Scientist: The target is the diversity-generating retroelement protein Avd: MERAEVPILKKTIELYKTYYNFLELFPKKDKYALGAKCEEYIIAVLELLLETSYLPKEAKRPILLAANNKFETLKIFIRVLRELKILDQKKYLTLQTTIQEIGRMFGGWIKTL

The starting minibinder is: EDEEDFEIILEAIALLAMRANKRSIKKVKKLFNYVERFEKYSYKGDKDKKKIKKFKKRIKKIIKKKEK

A model of the two together, with the target as the first chain:
């Protein structure tokens, strides 16, 4: 079986763990607002990616597009966290490295479907 | 390589289960059951089998707790 979902799952798990550690340090007001929202979006992306694991190839595309849409929204929210200085530059760049890898994986996978 | 891929899938399921509520845990349980049937557990080493069994047991415990 081609396990196309495994590489992007692995990176999304990495993103979640890194983000979870940073979220711990957020001010209380942000942790339970935009901070919690970003965490929810990462989990939603993970759920959608796993859903593809038991679908035939032809059925994967709509689910992947939905996951990619949530991922794009997540990217916007992470940028807002930086703009509001809830994430410092170093933490933001750490997340962006993983985010860019995931984005390339989405693009590459969707193109093959 | 196949064992690493299955462990990654199980890790994703565990994260979903930990974050699920009573409504969403039903979907996570369905995904877990499918993954167990579809992804044949075929690791040769006793160590690998014990690690996978322990991980599955943990996931089942989380799912049962959330179903209450």
């Amino acid at each position: 079986m081609e396990r196309a979902e495994v590489p992007i799952l692995k990176k999304t798990i990495e993103l979640y763990k890194t983000y979870y550690n940073f979220l711990e340090l957020f001010p209380k007001k942000d942790k339970y607002a935009l901070g919690a929202k970003c965490e929810e979006y990462i989990i939603a992306v993970l759920e959608l990616l796993l859903e593809t694991s038991y679908l035939p190839k032809e059925a994967k595309r709509p689910i992947l597009l939905a996951a990619n849409n949530k991922f794009e929204t997540l990217k916007i929210f992470i940028r807002v966290l930086r703009e509001l200085k809830i994430l410092d530059q170093k933490k933001y760049l750490t997340l962006q490295t993983t985010i860019q890898e995931i984005g390339r994986m989405f693009g590459g996978w969707i193109k093959t479907l | 390589e196949d064992e690493e891929d299955f462990e990654i899938i199980l890790e994703a399921i565990a994260l979903l289960a930990m974050r699920a509520n009573k409504r969403s845990i039903k979907k996570v349980k369905k995904l877990f059951n499918y993954v167990e049937r579809f992804e044949k557990y075929s690791y040769k080493g006793d160590k690998d089998k014990k690690k996978i069994k322990k991980f599955k047991k943990r996931i089942k415990k989380i799912i049962k707790k959330k179903e209450k």

Colleague: All structures and outcomes here are computed, not measured, so real binding may differ.

Scientist: What happens to affinity when the binder gets valine in place of Glu4 and Ile8, lysine in place of Arg19 and glutamate in place of Leu31?

Colleague: Glu4 and Arg19 form salt bridges with target Lys10 and Glu39, respectively. Ile8 touches target Val6, Leu9 and Lys10, and Leu31 meets target Leu50, Glu51 and Tyr54. Predicted affinity falls sharply, with no reliable pose. Lost charge pairing and nonpolar contact may both contribute.

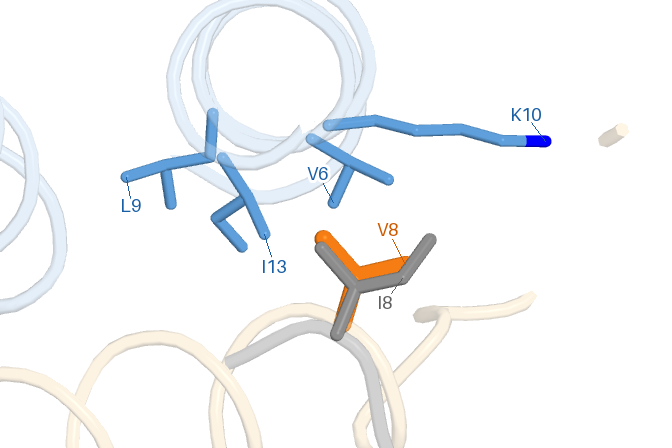
Valine in place of binder Ile8, with the old side chain gray, the new orange, and target Val6, Leu9, Lys10 and Ile13 blue. Dashes in these pictures mark polar contacts in a single prediction; the text counts only contacts that most of the models share.

Scientist: Would a mutant with methionine in place of Ile8 and valine in place of Ile13 bind less well than the starting design?

Colleague: Binder Ile8 lies against target Val6, Leu9 and Lys10, while binder Ile13 grazes target Leu50. Yes, it is predicted to bind far less well. Its placement is too uncertain to show why.

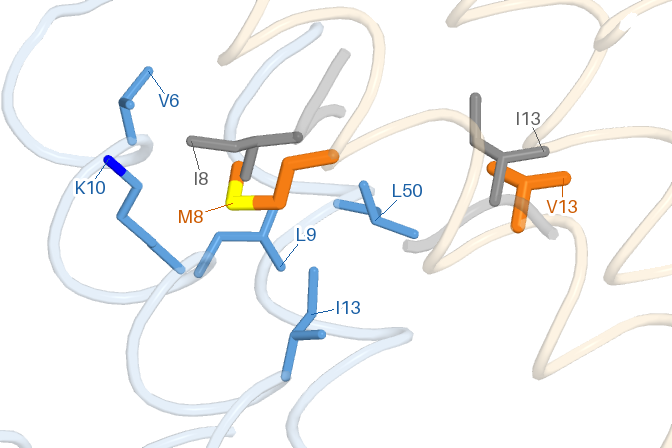
Methionine and valine in place of binder Ile8 and Ile13, near target Val6, Leu9 and Leu50.

Scientist: Is a mutant with isoleucine in place of Leu15 and glutamate in place of Lys50 likely to gain or lose affinity?

Colleague: Leu15, in the binder's first helix, touches target Ile13 and Tyr16; Lys50, in the third, has no lasting contact. A gain is predicted, making this the working design. Ile15 keeps those partners and adds target Leu46, so its branching may fit better, though Glu50 could also contribute.

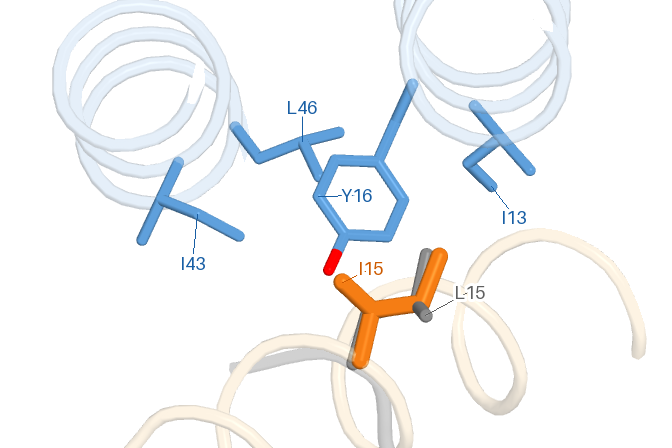
Isoleucine in place of binder Leu15, near target Ile13, Tyr16, Ile43 and Leu46.

Scientist: What happens with aspartate in place of Leu16, tyrosine in place of Lys27 and Phe38, and leucine in place of Tyr34?

Colleague: Leu16 touches target Leu46 and Glu47. On the binder's second helix, Lys27 pairs with target Glu47 and Glu51, Tyr34 hydrogen-bonds to the backbone of target Ser53, and Phe38 meets target Arg3. Computed affinity drops steeply, leaving no dependable pose. Adding negative charge and removing positive charge beside glutamates is one plausible cause.

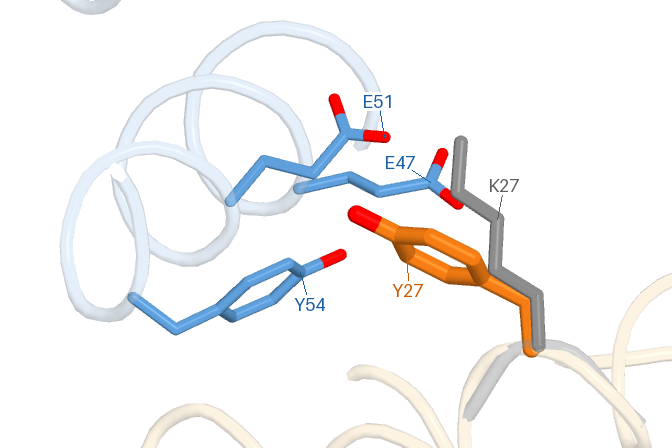
Tyrosine in place of binder Lys27, overlaid on the earlier pose, near target Glu47, Glu51 and Tyr54.

Scientist: Would leucine in place of Ala12 and serine in place of Gly45 weaken binding?

Colleague: Ala12 nestles against target Ile13, Leu46 and Leu50; Gly45, in a binder loop, has no regular partner. Yes, predicted binding is much weaker, and no clear pose emerges. Leucine may be too bulky for alanine's niche.

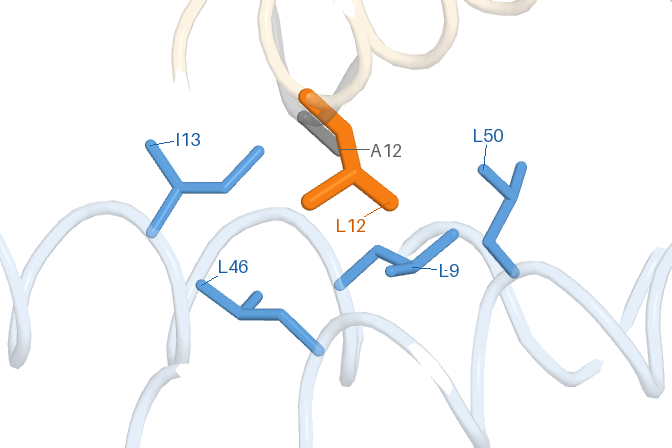
Leucine in place of binder Ala12, near target Leu9, Ile13, Leu46 and Leu50.

Scientist: Assess serine in place of Asp5, tyrosine in place of Ile9, and glutamine in place of Arg37 and Lys68: gain or loss?

Colleague: Asp5 touches target Val6, and Ile9 target Arg3 and Val6; the others lack stable contacts. A gain is expected, and all four mutations enter the working design. Ser5 retains its contact. Tyr9 hydrogen-bonds to target Glu5 and rests on target Val6, Leu9 and Leu50. A ring spanning that nonpolar patch probably helps, although its effect isn't isolated.

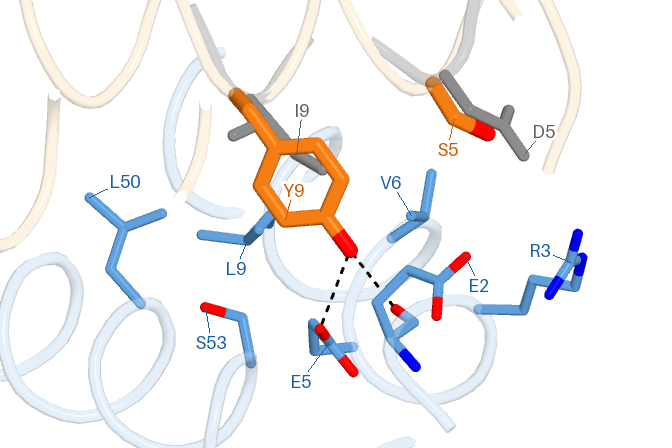
Tyrosine and serine in place of binder Ile9 and Asp5, near target Glu5, Val6, Leu9 and Leu50.

Scientist: How does affinity respond to methionine in place of Glu1 and phenylalanine in place of Ile13?

Colleague: Glu1 has no regular partner, and binder Ile13 now rests on target Leu50. Predicted affinity falls. Phe13 touches the same leucine, so the contacts don't explain the loss.

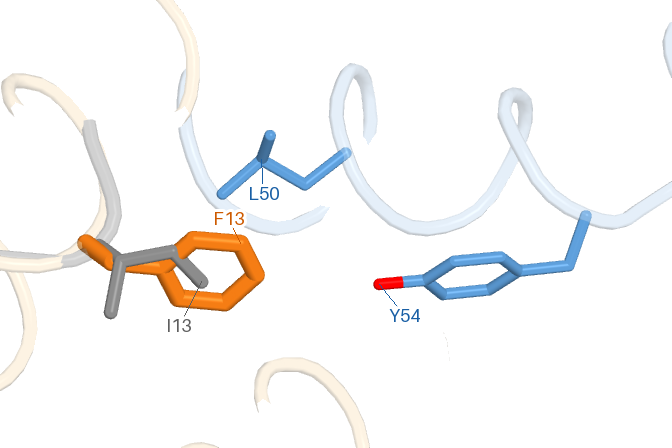
Phenylalanine in place of binder Ile13, near target Leu50 and Tyr54.

Scientist: Would binding suffer with arginine in place of Glu1, lysine in place of Ala12, valine in place of Arg19 and isoleucine in place of Leu31?

Colleague: Glu1 is unengaged, but Ala12 touches target Leu46 and Leu50, Arg19 target Glu39 and Ile43, and Leu31 target Glu51 and Tyr54. Yes, modelled binding suffers greatly, with no trustworthy pose. Lysine may force a charge among nonpolar side chains, and valine cannot form a salt bridge.

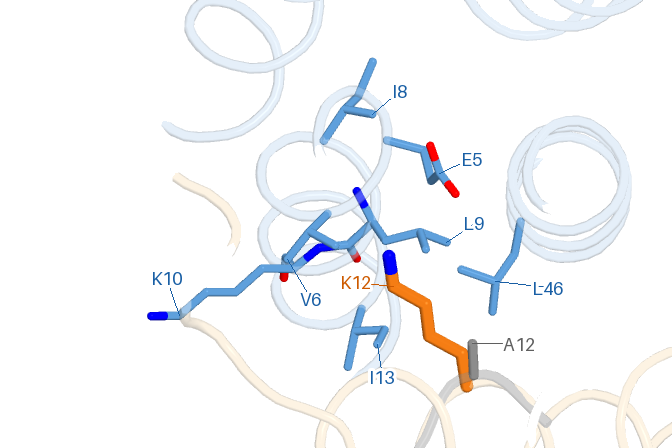
Lysine in place of binder Ala12, overlaid on the earlier pose, near target Leu9, Ile13 and Leu46.

Scientist: Is gain or loss likelier with methionine in place of Glu1 and tyrosine in place of Arg19?

Colleague: Glu1 still lacks a partner; Arg19 pairs with target Glu39 and leans on target Ile43. The prediction is a gain, and the working design takes both mutations. Met1 only brushes target Arg3. Tyr19 lies against both of arginine's partners, while binder Arg23 gains a salt bridge to target Glu40. Ring packing and the new bridge may outweigh the lost one.

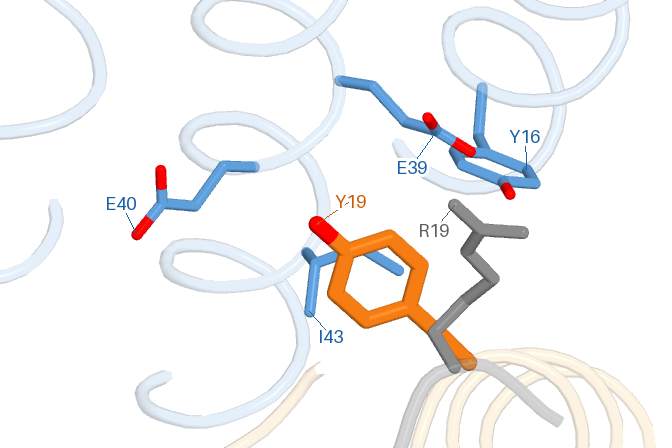
Tyrosine in place of binder Arg19, near target Tyr16, Glu39, Glu40 and Ile43.

Scientist: What happens with threonine in place of Ile8, phenylalanine in place of Ile13, alanine in place of Tyr19 and histidine in place of Arg58?

Colleague: Ile8 touches target Leu9 and Lys10, binder Ile13 grazes target Leu50, Tyr19 covers target Glu39 and Ile43, and Arg58 is unengaged. Predicted affinity falls sharply. Thr8 and Phe13 maintain contact, but Ala19 reaches only target Ile43, and binder Arg23 releases target Glu40. Losing the ring and making position 8 more polar could both matter.

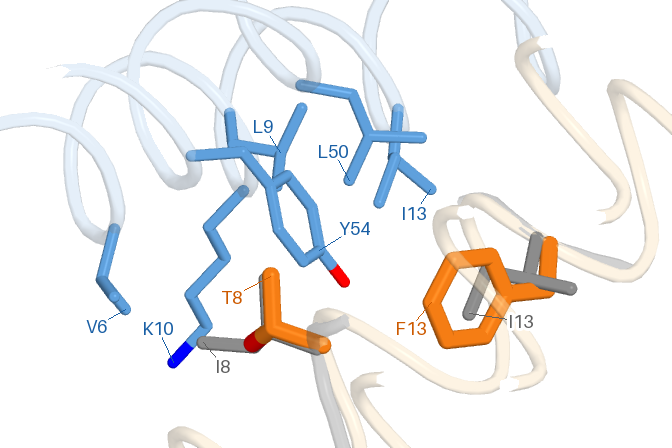
Threonine and phenylalanine in place of binder Ile8 and Ile13, near target Leu9, Lys10 and Leu50.

Scientist: Would a mutant with leucine in place of Ala12 and alanine in place of Tyr19 bind less well?

Colleague: Ala12 now touches target Leu9, Ile13 and Leu50, and Tyr19 target Glu39 and Ile43. Yes, far less well, by prediction. Leu12 trades target Ile13 for Leu46, binder Ile8 loses target Leu9, and Ala19 misses target Glu39. That suggests crowding at one site and a gap at the other.

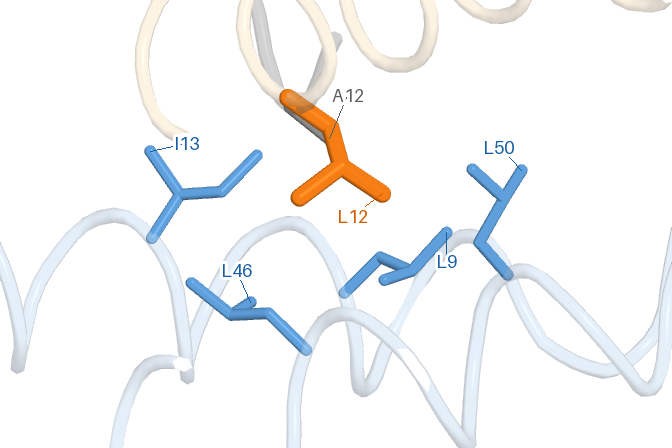
Leucine in place of binder Ala12, with target Leu9, Ile13, Leu46 and Leu50.

Scientist: Assess leucine in place of Ala12 with arginine in place of Lys51.

Colleague: Ala12 occupies that same nonpolar niche, while Lys51 has no lasting target contact. A large loss of affinity is expected, and the pose is unresolved. The change at position 51 is conservative, so leucine's bulk is the likelier cause.

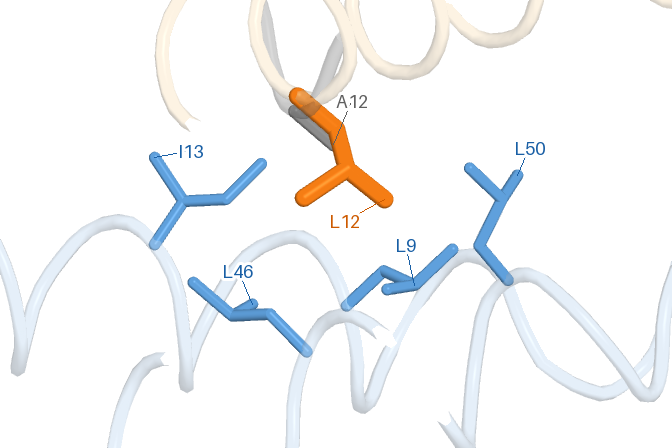
Leucine in place of binder Ala12, beside target Leu9, Ile13, Leu46 and Leu50.

Scientist: What does affinity do with asparagine in place of Glu3 and glycine in place of Met18?

Colleague: Both sit in the binder's first helix without consistently touching Avd. Computed affinity falls a long way. Neither replacement makes steady contact, yet binder Arg23 loses target Glu40, Ile43 and Glu47. Flexible glycine may destabilize the helix that presents most of the interface.

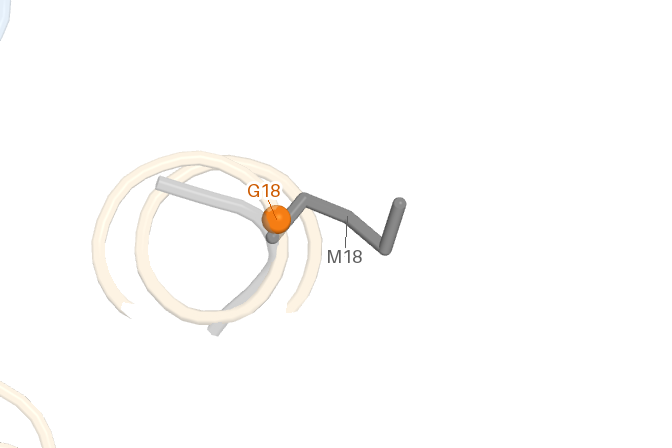
Glycine in place of binder Met18, with no target residue close enough to draw.

Scientist: Would phenylalanine in place of Ile13 and arginine in place of Lys51 weaken binding?

Colleague: Binder Ile13 just reaches target Leu50, and Lys51 is unengaged. Yes, predicted binding is weaker. Phe13 settles against that leucine, but binder Ala12 loses target Ile13 and binder Arg23 loses target Ile43. The ring may nudge the helix aside, though new contacts elsewhere make that uncertain.

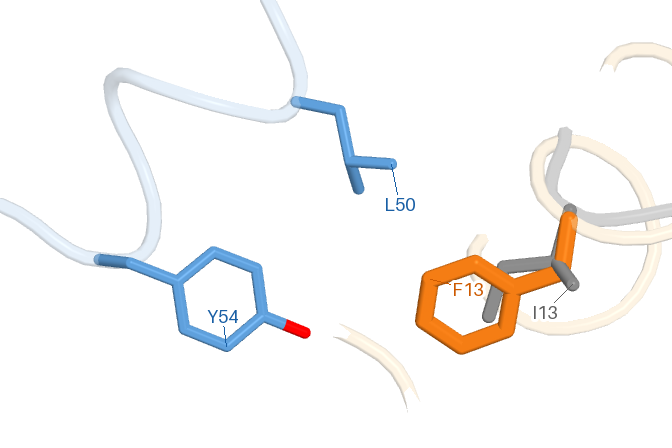
Phenylalanine in place of binder Ile13, beside target Leu50 and Tyr54.

Scientist: Is affinity gained or lost with phenylalanine in place of Tyr19 and arginine in place of Lys22?

Colleague: Tyr19 covers target Glu39 and Ile43, and Lys22 skims that glutamate. A loss is predicted. Phe19 keeps both partners and adds target Glu40, and Arg22 pairs with target Glu39, but binder Arg23 loses its bridge to target Glu40. Either the missing hydroxyl or the rearranged charges could be responsible.

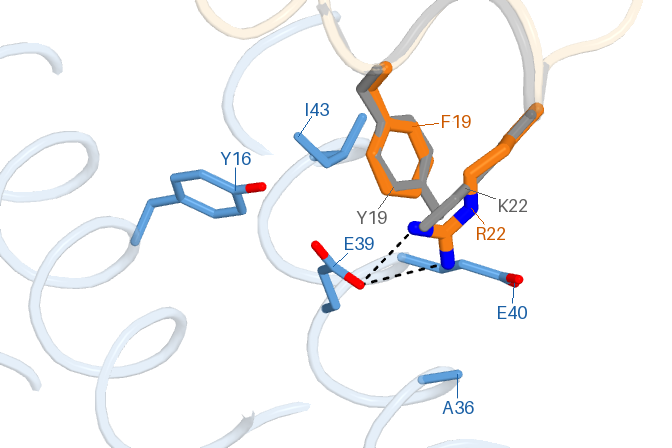
Phenylalanine and arginine in place of binder Tyr19 and Lys22, near target Glu39, Glu40 and Ile43.

Scientist: What happens with leucine in place of Ala12 and valine in place of Ile62?

Colleague: Ala12 fits against target Leu9, Ile13 and Leu50; Ile62, in the third helix, has no target partner. Predicted affinity drops steeply. Leu12 again swaps target Ile13 for Leu46. Although binder Tyr19 gains hydrogen bonds, binder Ile8 and Leu16 lose nonpolar contacts, as though leucine props the helix away.

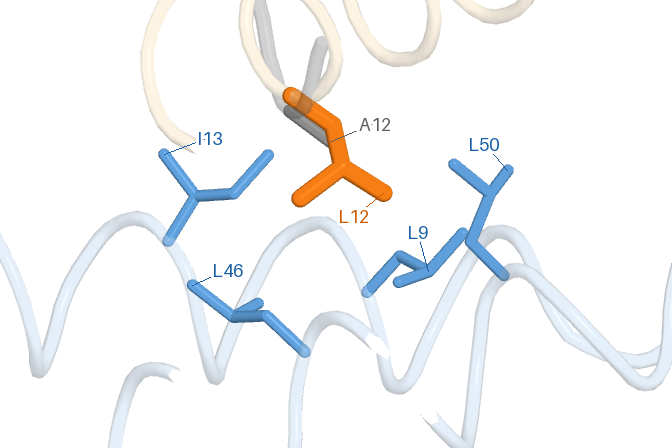
Leucine in place of binder Ala12, among target Leu9, Ile13, Leu46 and Leu50.

Scientist: Would binding weaken with glutamine in place of Tyr9 and Arg23, glutamate in place of Tyr19 and phenylalanine in place of Tyr41?

Colleague: Tyr9 spans the patch around target Glu5 and Leu9, Tyr19 covers target Glu39 and Ile43, Arg23 bridges target Glu40 and Glu47, and Tyr41 grazes target Tyr54. Yes, modelled binding weakens greatly. Phe41 rests on that tyrosine, but both glutamines make only glancing contact, and Glu19 sits near target Glu39. Lost packing, lost bridges and repulsion probably combine.

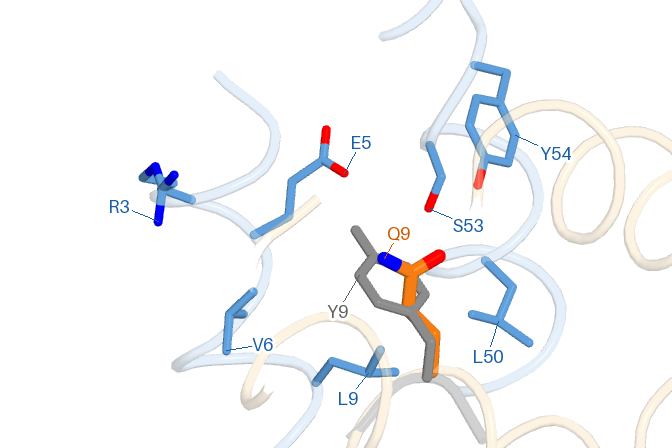
Glutamine in place of binder Tyr9, near target Glu5, Leu9, Ser53 and Tyr54.

Scientist: Which design is best overall?

Colleague: The working design carrying Met1, Ser5, Tyr9, Ile15, Tyr19, Gln37, Glu50 and Gln68. It has a confidently modelled interface and is predicted to bind far better than the start: MDEESFEIYLEAIAILAMYANKRSIKKVKKLFNYVEQFEKYSYKGDKDKEKIKKFKKRIKKIIKKKEQ

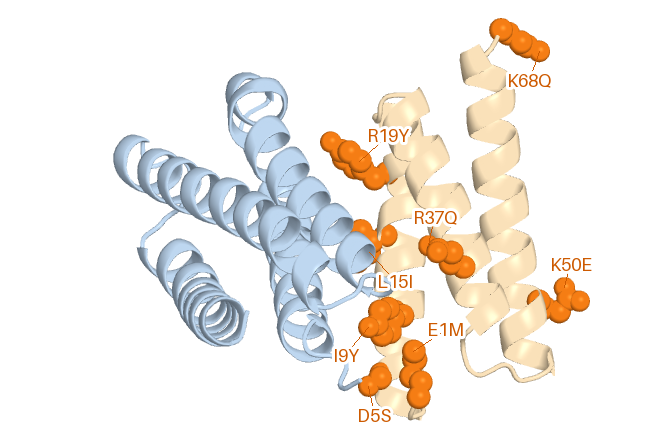
The final complex, with the target pale blue, the binder pale orange and side chains differing from the start as orange spheres.

Scientist: What does Avd want from a binder?

Colleague: The predictions favor a first helix presenting nonpolar Ile8, Ile15 and Leu16, with a small Ala12, to target Leu9, Ile13, Ile43, Leu46 and Leu50. Tyrosines at binder positions 9 and 19 flank that strip. Around it, binder Glu4 and Glu11 pair with target Lys10 and Lys17, binder Arg23 and Lys30 meet target glutamates, and binder Tyr34 holds target Ser53 and Tyr54.

Because the mutations come in groups, individual effects remain inferences. Still, the predictions argue against bulk or charge at binder position 12, phenylalanine at 13, glycine at 18, removing either flanking tyrosine, and acidic side chains facing the target's glutamates.